# Single mutations in a nanobody designed against a HicA-family toxin

The target was a bacterial addiction module toxin of the HicA family.

Target sequence: MSKLPVVSGKETIKALQKIGYQTVRQKGSHVRLRDDTNPTHIPITVPLHKEIKHGLLRRIIKDSTLSVEQFVELL

Starting nanobody, numbered sequentially along the chain: QVQLQESGGGLVQAGGSLRLSCAASGSTSGIFRMGWYRQAPGKLRELVAAIISSGFTYYADSVKGRFTISRDNAKNTVYLQMNSLKAEDTAVYYCNAYQEVDDKQYSYWGQGTQVTVSS

Computed backbone of the complex, before any changes:
Amino acid sequence: MSKLPVVSGKETIKALQKIGYQTVRQKGSHVRLRDDTNPTHIPITVPLHKEIKHGLLRRIIKDSTLSVEQFVELL
Amino acid sequence: QVQLQESGGGLVQAGGSLRLSCAASGSTSGIFRMGWYRQAPGKLRELVAAIISSGFTYYADSVKGRFTISRDNAKNTVYLQMNSLKAEDTAVYYCNAYQEVDDKQYSYWGQGTQVTVSS
């Protein structure tokens, strides 16, 4: 089982942008990302917390069609 | 609420063609992705093709060059043109749609349509 990293919301957004996600809006501390060029990428909301909870991070990785290893490589 | 109705499945000889249709009805505002999955007996359901509201498309490697997805935005209908069909394309094909309403995301599935390719 791959170990989830400890990452911030900003680090998570930067990693997702490397695979084609773009910020489409921000509501308070929550940023909505979408990839309008890749139909396999599910839209994702990332809170701008200093640390993303592991449950949410797992969902983000799954919705972006990454493995944990692939996500770590984008950090 | 969105309802998806597939049509166009059936029995076809290898090398032949079929065209699947999926009509979305109900509260269809906010649909941003529609696509086709397939599932053969004993196998996992796999994404075959998808189209998003920007017009970009995705195809699984196994169908590239043979299948074409298209959308009629006025009718909220997507089509899957399947050419050069092979026995390994035999599966139940499911229409899928994703919708965003009031910052909430929903997904919907059709009942499936059987495609059988005889050799």

All structures and changes in binding were predicted computationally, and none was confirmed by measurement.

## 1. Variant Y98I

Y98I in the binder's CDR3 produced tighter predicted binding than the starting design. With tyrosine, the nanobody could not be placed reliably on the target. With isoleucine it took up a defined position, in which I98 grazed the target's loop residue I42. So light a contact hardly explains the gain, and removing the bulky ring may have mattered more. This variant became the current lead.

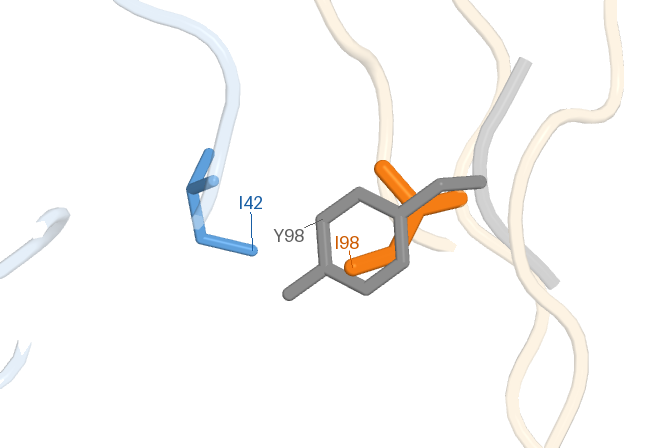
The binder's Y98I mutation beside target I42, with the old side chain in gray, the new one in orange and the target residue in blue. The close-ups each come from a single predicted structure, whose polar contacts are dashed; the discussion ignores those that don't recur across predictions.

## 2. Variant Y58W

Next to the current lead, the Y58W variant was predicted to bind the target worse. In CDR2, Y58 had rested against the target's loop residues P39 and T40, whereas the tryptophan variant had no dependable binding arrangement. Aromatic rings often sit well against proline, but the larger indole may not have fitted this stretch of loop. Y58 was retained.

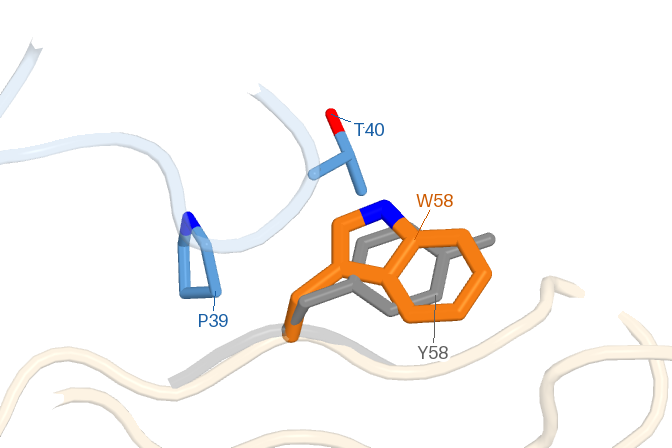
Binder mutation Y58W, with target residues P39 and T40.

## 3. Variant F32Y

For the F32Y variant, binding was expected to be stronger than the current lead's. In CDR1, F32 had leaned on target P43. Tyrosine kept that contact, also lay against target R34 and formed a hydrogen bond to the backbone of target D35. The added hydroxyl plausibly anchored a ring that already suited the site.

The binder's CDR3 adjusted too. E100 met target P43, and the backbones of D102 and D103 gained hydrogen bonds to target R25 and T45, respectively, while D103 stopped resting on target R25 and R32. F32Y was carried forward.

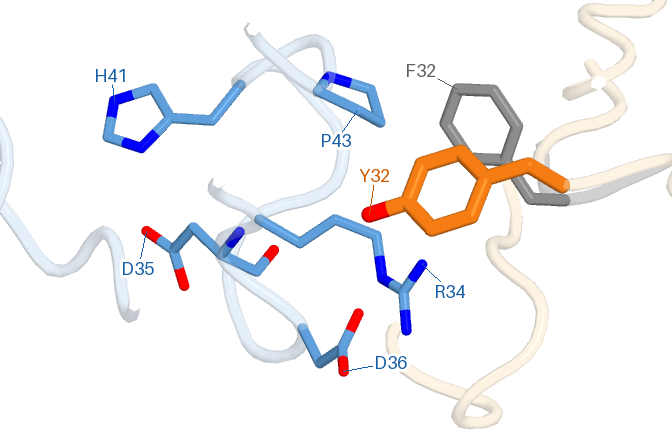
Binder mutation F32Y, with target residues R34, D35, D36, H41 and P43.

## 4. Variant E100Y

E100Y, when compared with the current lead, produced much looser predicted binding. The binder's E100, in CDR3, had formed salt bridges with R32 and R34 on the target's strands and had contacted target P43. With tyrosine, the complex could no longer be modelled with confidence. A large neutral ring was probably a poor substitute for a carboxylate facing these arginines, and E100 stayed.

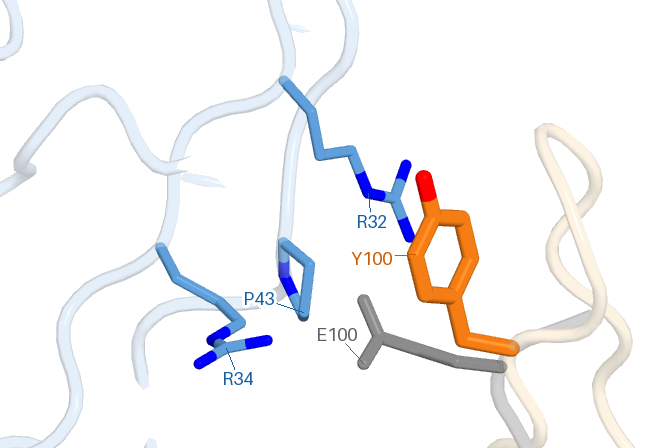
Binder mutation E100Y, with target residues R32, R34 and P43.

## 5. Variant I98F

Against the current lead, the I98F variant was predicted to bind far worse. The binder's I98 had by now settled against target I42, and phenylalanine left the nanobody without a reliable placement, as tyrosine had at the start. Because phenylalanine is also hydrophobic and has no hydroxyl, the likely obstacle was the size or shape of the ring. Isoleucine was kept.

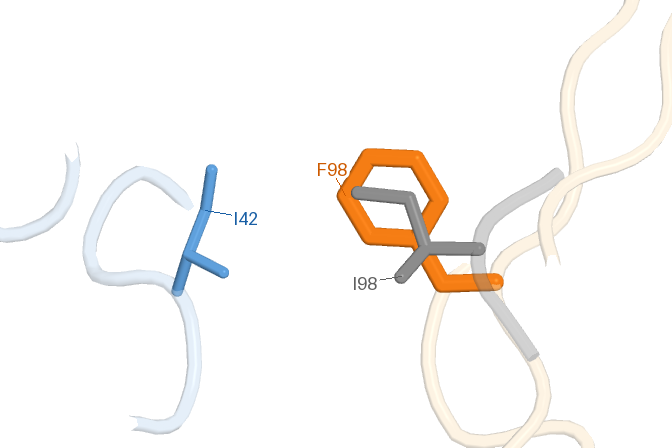
Binder mutation I98F, with target residue I42.

## 6. Variant Q105W

For the Q105W variant, binding was expected to be weaker than the current lead's. In CDR3, Q105 had made hydrogen bonds to target R32 and the backbone of target P43, and had lain against target I42. Tryptophan only brushed R32 and P43. The indole apparently could not stand in for an amide, which both donates and accepts hydrogen bonds. The mutation was dropped.

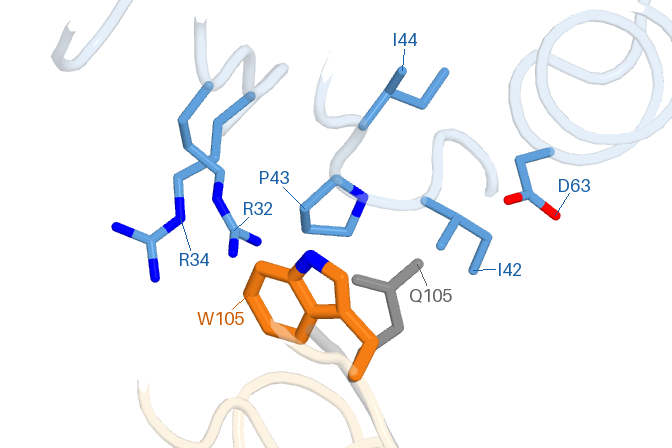
Binder mutation Q105W, with nearby target residues including R32, I42, P43 and D63.

## 7. Variant F56H

F56H in the binder's CDR2 produced predicted binding roughly equivalent to the current lead's. Like phenylalanine, histidine lay against target T37 and P39, and it added a hydrogen bond to the backbone of target D36. However, the binder's S54 no longer pressed against D36, so gain and loss may have cancelled. F56 remained in place.

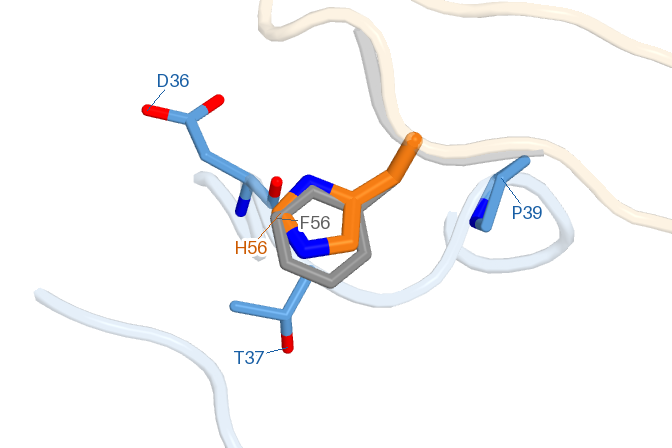
Binder mutation F56H, with target residues D36, T37 and P39.

## 8. Variant Y32D

Next to the current lead, the Y32D variant was predicted to bind worse. Aspartate formed a salt bridge with target R34, but it gave up the tyrosine's contact with target P43 and its hydrogen bond to the D35 backbone. It also placed a negative charge near target D36.

Elsewhere, the binder's D103 gained a salt bridge with target K27 and contacts with target R25 and R32, while binder S54, E100 and D102 lost contacts with target D36, P43 and R25, respectively. The new salt bridges seemingly could not offset the missing ring and the repulsion. Y32 was retained.

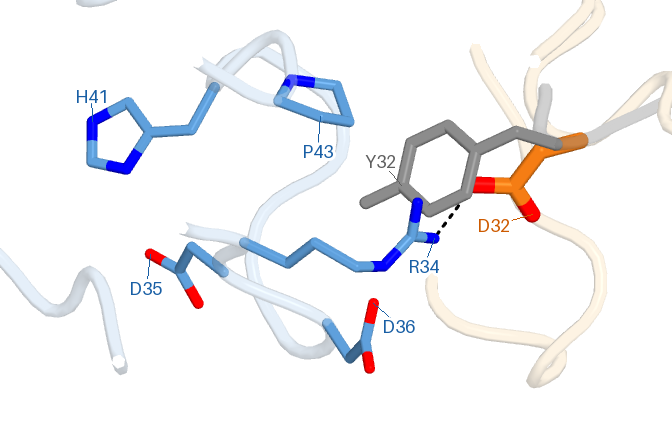
Binder mutation Y32D, with target residues R34, D35, D36, H41 and P43.

## 9. Variant Q105Y

For the Q105Y variant, binding was expected to be far weaker than the current lead's. In place of glutamine's hydrogen bonds to target R32 and the P43 backbone, and its contact with I42, there was no trustworthy model of the interface. Together with Q105W, this suggested that the site accommodated large rings poorly, even those bearing a polar group. The lead was unchanged.

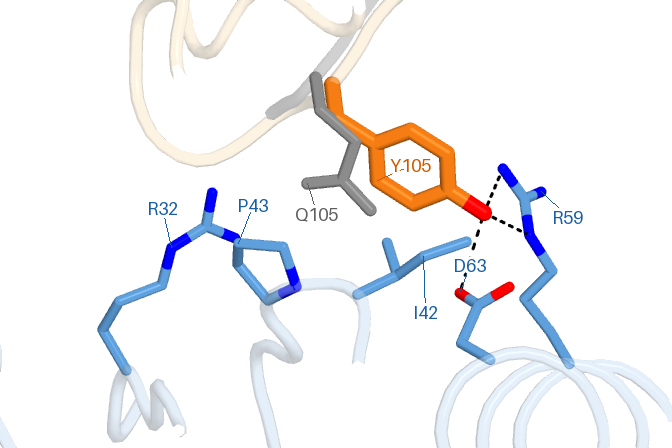
Binder mutation Q105Y, with target residues R32, I42, P43, R59 and D63.

## 10. Variant K104E

K104E in the binder's CDR3, when compared with the current lead, produced tighter predicted binding. Both lysine and glutamate only skimmed target R32, so direct contacts did not explain the improvement. A longer-range effect was plausible, since the mutation removed a positive charge from a loop facing the target's R25, R32 and R34. K104E was carried forward.

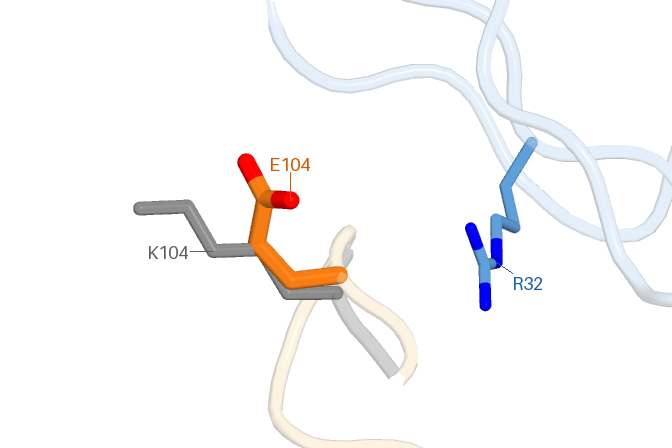
Binder mutation K104E, with target residue R32.

## 11. Variant Q105N

Relative to the current lead, the Q105N variant was predicted to bind better. In that lead, the binder's Q105 made hydrogen bonds to target R32, the P43 backbone and the helical residue D63, and it touched target I42. Asparagine preserved the bonds to R32 and P43 but no longer reached D63 or I42.

The contacts alone therefore did not account for the gain. The shorter amide may have made the remaining bonds with less strain or less loss of flexibility. This variant became the current lead.

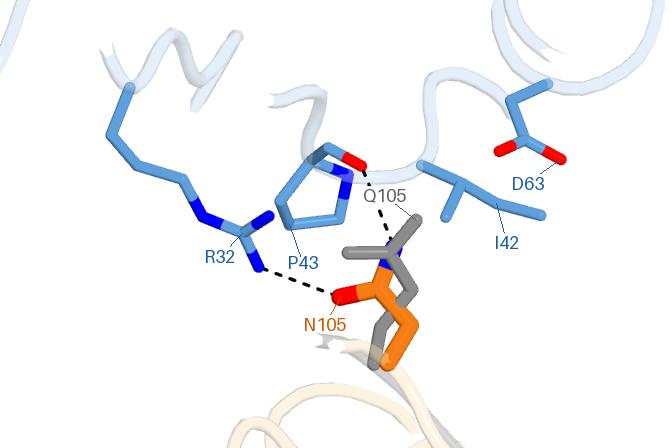
Binder mutation Q105N, with target residues R32, I42, P43 and D63.

## 12. Variant F56T

For the F56T variant, binding was expected to be about on par with the current lead's. Threonine kept the phenylalanine's contact with target P39 but not with T37. It formed a hydrogen bond to the backbone of target D36 as the binder's S54 lost its own, so the bond in effect moved within CDR2. The mutation was not adopted.

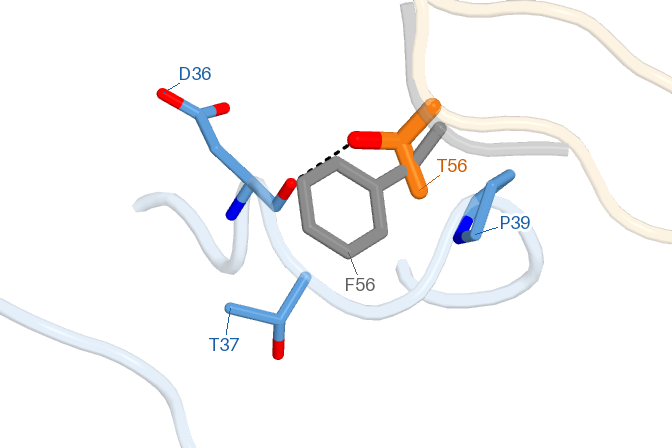
Binder mutation F56T, with target residues D36, T37 and P39.

## 13. Variant E100D

E100D produced predicted binding roughly equivalent to the current lead's. The shorter acid kept the salt bridge with target R32 but lost that with R34, along with the P43 contact. The binder's D103 gained a salt bridge with target R32 and settled against it and R25, while ceasing to rest on T45. Binder D102 lost its backbone hydrogen bond to R25.

The acidic CDR3 seemed able to redistribute its contacts among the arginines, provided that position 100 kept its charge. E100 was retained.

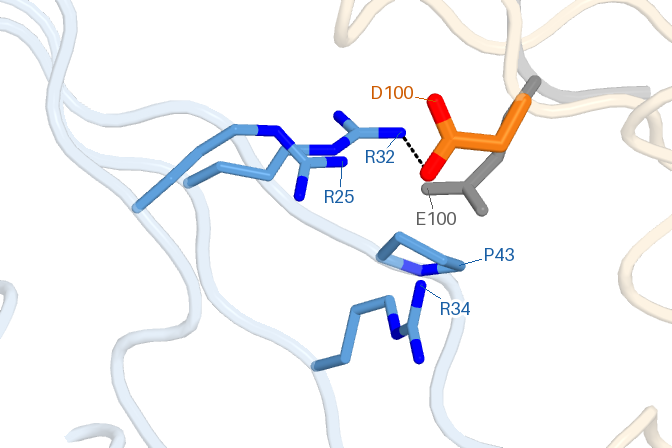
Binder mutation E100D, with target residues R25, R32, R34 and P43.

## 14. Variant F56V

Next to the current lead, the F56V variant was predicted to bind about equally well. Valine stayed against target P39, lost the contact with T37 and offered no hydrogen bond in return. This implied that neither the aromatic ring nor its reach to T37 contributed much. The lead kept F56.

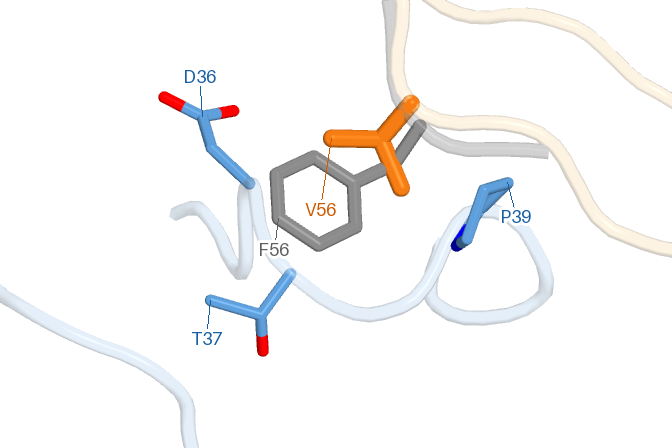
Binder mutation F56V, with target residues D36, T37 and P39.

## 15. Variant E104W

For the E104W variant, binding was expected to be about on par with the current lead's. Tryptophan, like glutamate, had only marginal contact with target R32. Since a neutral residue served as well as an acidic one, the earlier benefit of K104E probably came more from removing lysine than from adding a negative charge. E104 stayed.

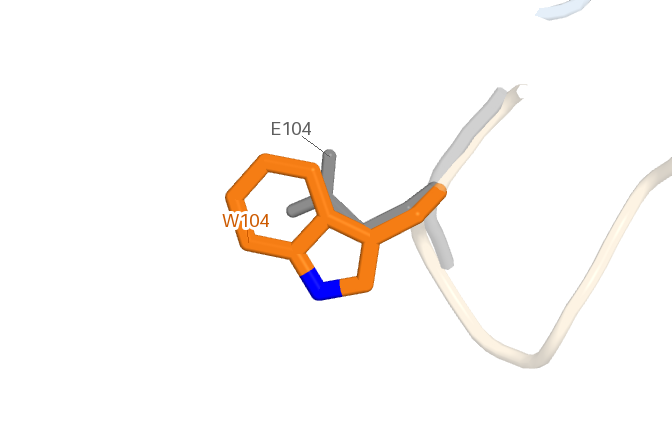
Binder mutation E104W, with no target residue close enough to be drawn.

## 16. Variant T57L

T57L in the binder's CDR2, when compared with the current lead, produced essentially equivalent predicted binding. Threonine and leucine both lay at the fringe of target P39. The larger hydrophobic side chain found no further contact, suggesting that this position was peripheral to the interface. T57 was retained.

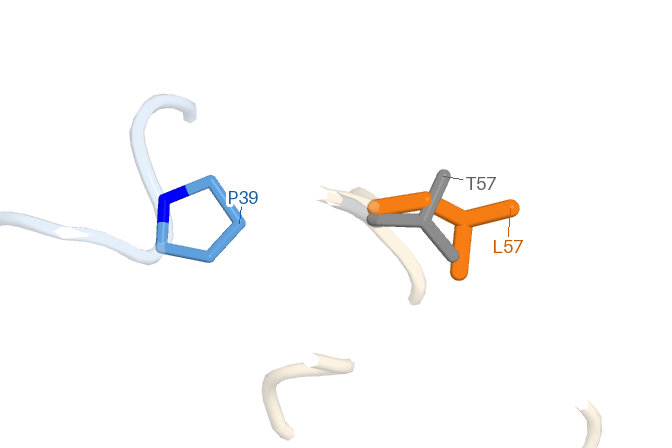
Binder mutation T57L, with target residue P39.

## 17. Variant D103Q

Against the current lead, the D103Q variant was predicted to bind about equally well. In CDR3, glutamine lost the aspartate's salt bridge with target R25, but it lay against target K27 and formed a hydrogen bond to the backbone of target H30. The neighboring binder residue D102 gained a salt bridge with K27.

Both side chains rested on target T45, and the binder's backbone hydrogen bonds to target R32 and T45 persisted. These shared contacts, with the compensation at K27, probably made the charge dispensable. The mutation was not adopted.

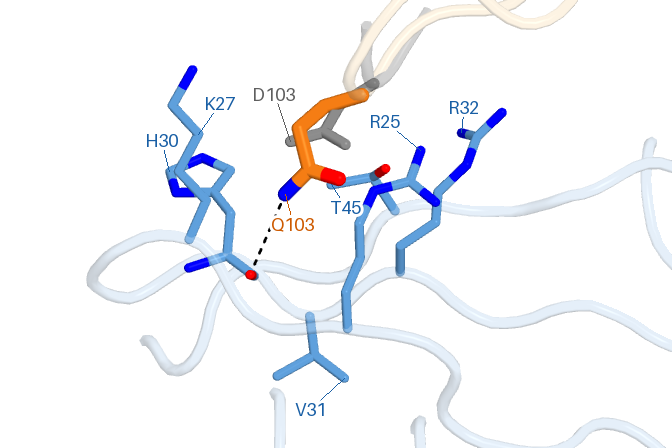
Binder mutation D103Q, with target residues including R25, K27, H30, R32 and T45.

## 18. Variant F56Q

For the F56Q variant, binding was expected to be much the same as the current lead's. Glutamine maintained the contact with target P39 and lost that with T37. Every residue tried at this binder position touched P39 regardless of polarity, which may explain why they fared alike. F56 was kept.

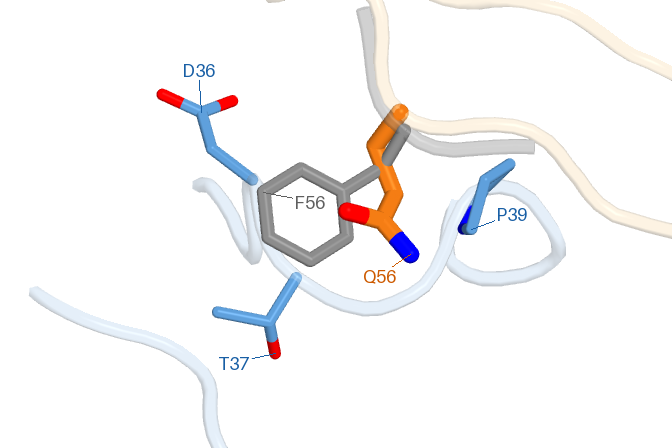
Binder mutation F56Q, with target residues D36, T37 and P39.

## The final design and the target's preferences

The best design combined Y98I, F32Y, K104E and Q105N. It was predicted to bind far better than the starting nanobody, and its interface was modelled with confidence.

Final sequence: QVQLQESGGGLVQAGGSLRLSCAASGSTSGIYRMGWYRQAPGKLRELVAAIISSGFTYYADSVKGRFTISRDNAKNTVYLQMNSLKAEDTAVYYCNAIQEVDDENYSYWGQGTQVTVSS

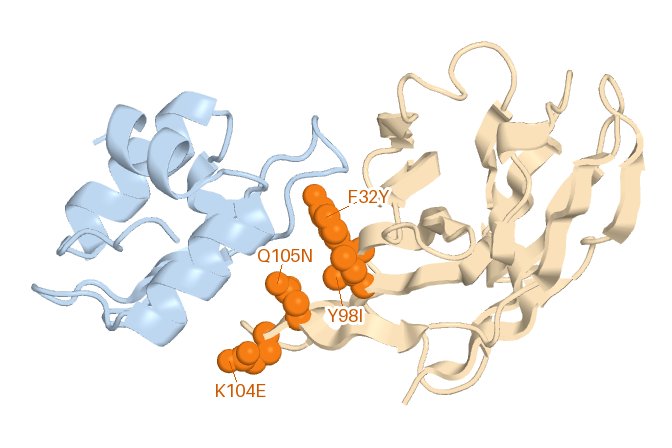
The final complex, with the target in pale blue, the binder in pale orange and the side chains that differ from the start as orange spheres.

The predictions favored an acidic and polar CDR3 against the target's arginine-bearing strands. Binder position 100 called for an acid, either glutamate or aspartate, facing target R32. Position 105 did best with a short amide bonded to target R32 and the P43 backbone. Binder D102 and D103 held target R25, R32 and T45 largely through backbone hydrogen bonds, and position 103 also accepted glutamine.

Along the target's loop from D35 to P43, the predictions favored closely fitted side chains. Binder position 98 preferred isoleucine against target I42, and position 58 preferred tyrosine against P39 and T40. Position 32 did best with tyrosine, which in the final model lay against target R34 and P43 and made hydrogen bonds to D36 and the D35 backbone. Binder R33 bonded to the P39 backbone, I52 contacted D36 and P39, and S54 engaged D36, although these residues were never varied. Binder positions 56 and 57 tolerated every substitution tried.

The predictions argued against aromatic rings at binder positions 98, 100 and 105, tryptophan at 58, aspartate at 32 beside target D36, and lysine at 104 near the target's arginines.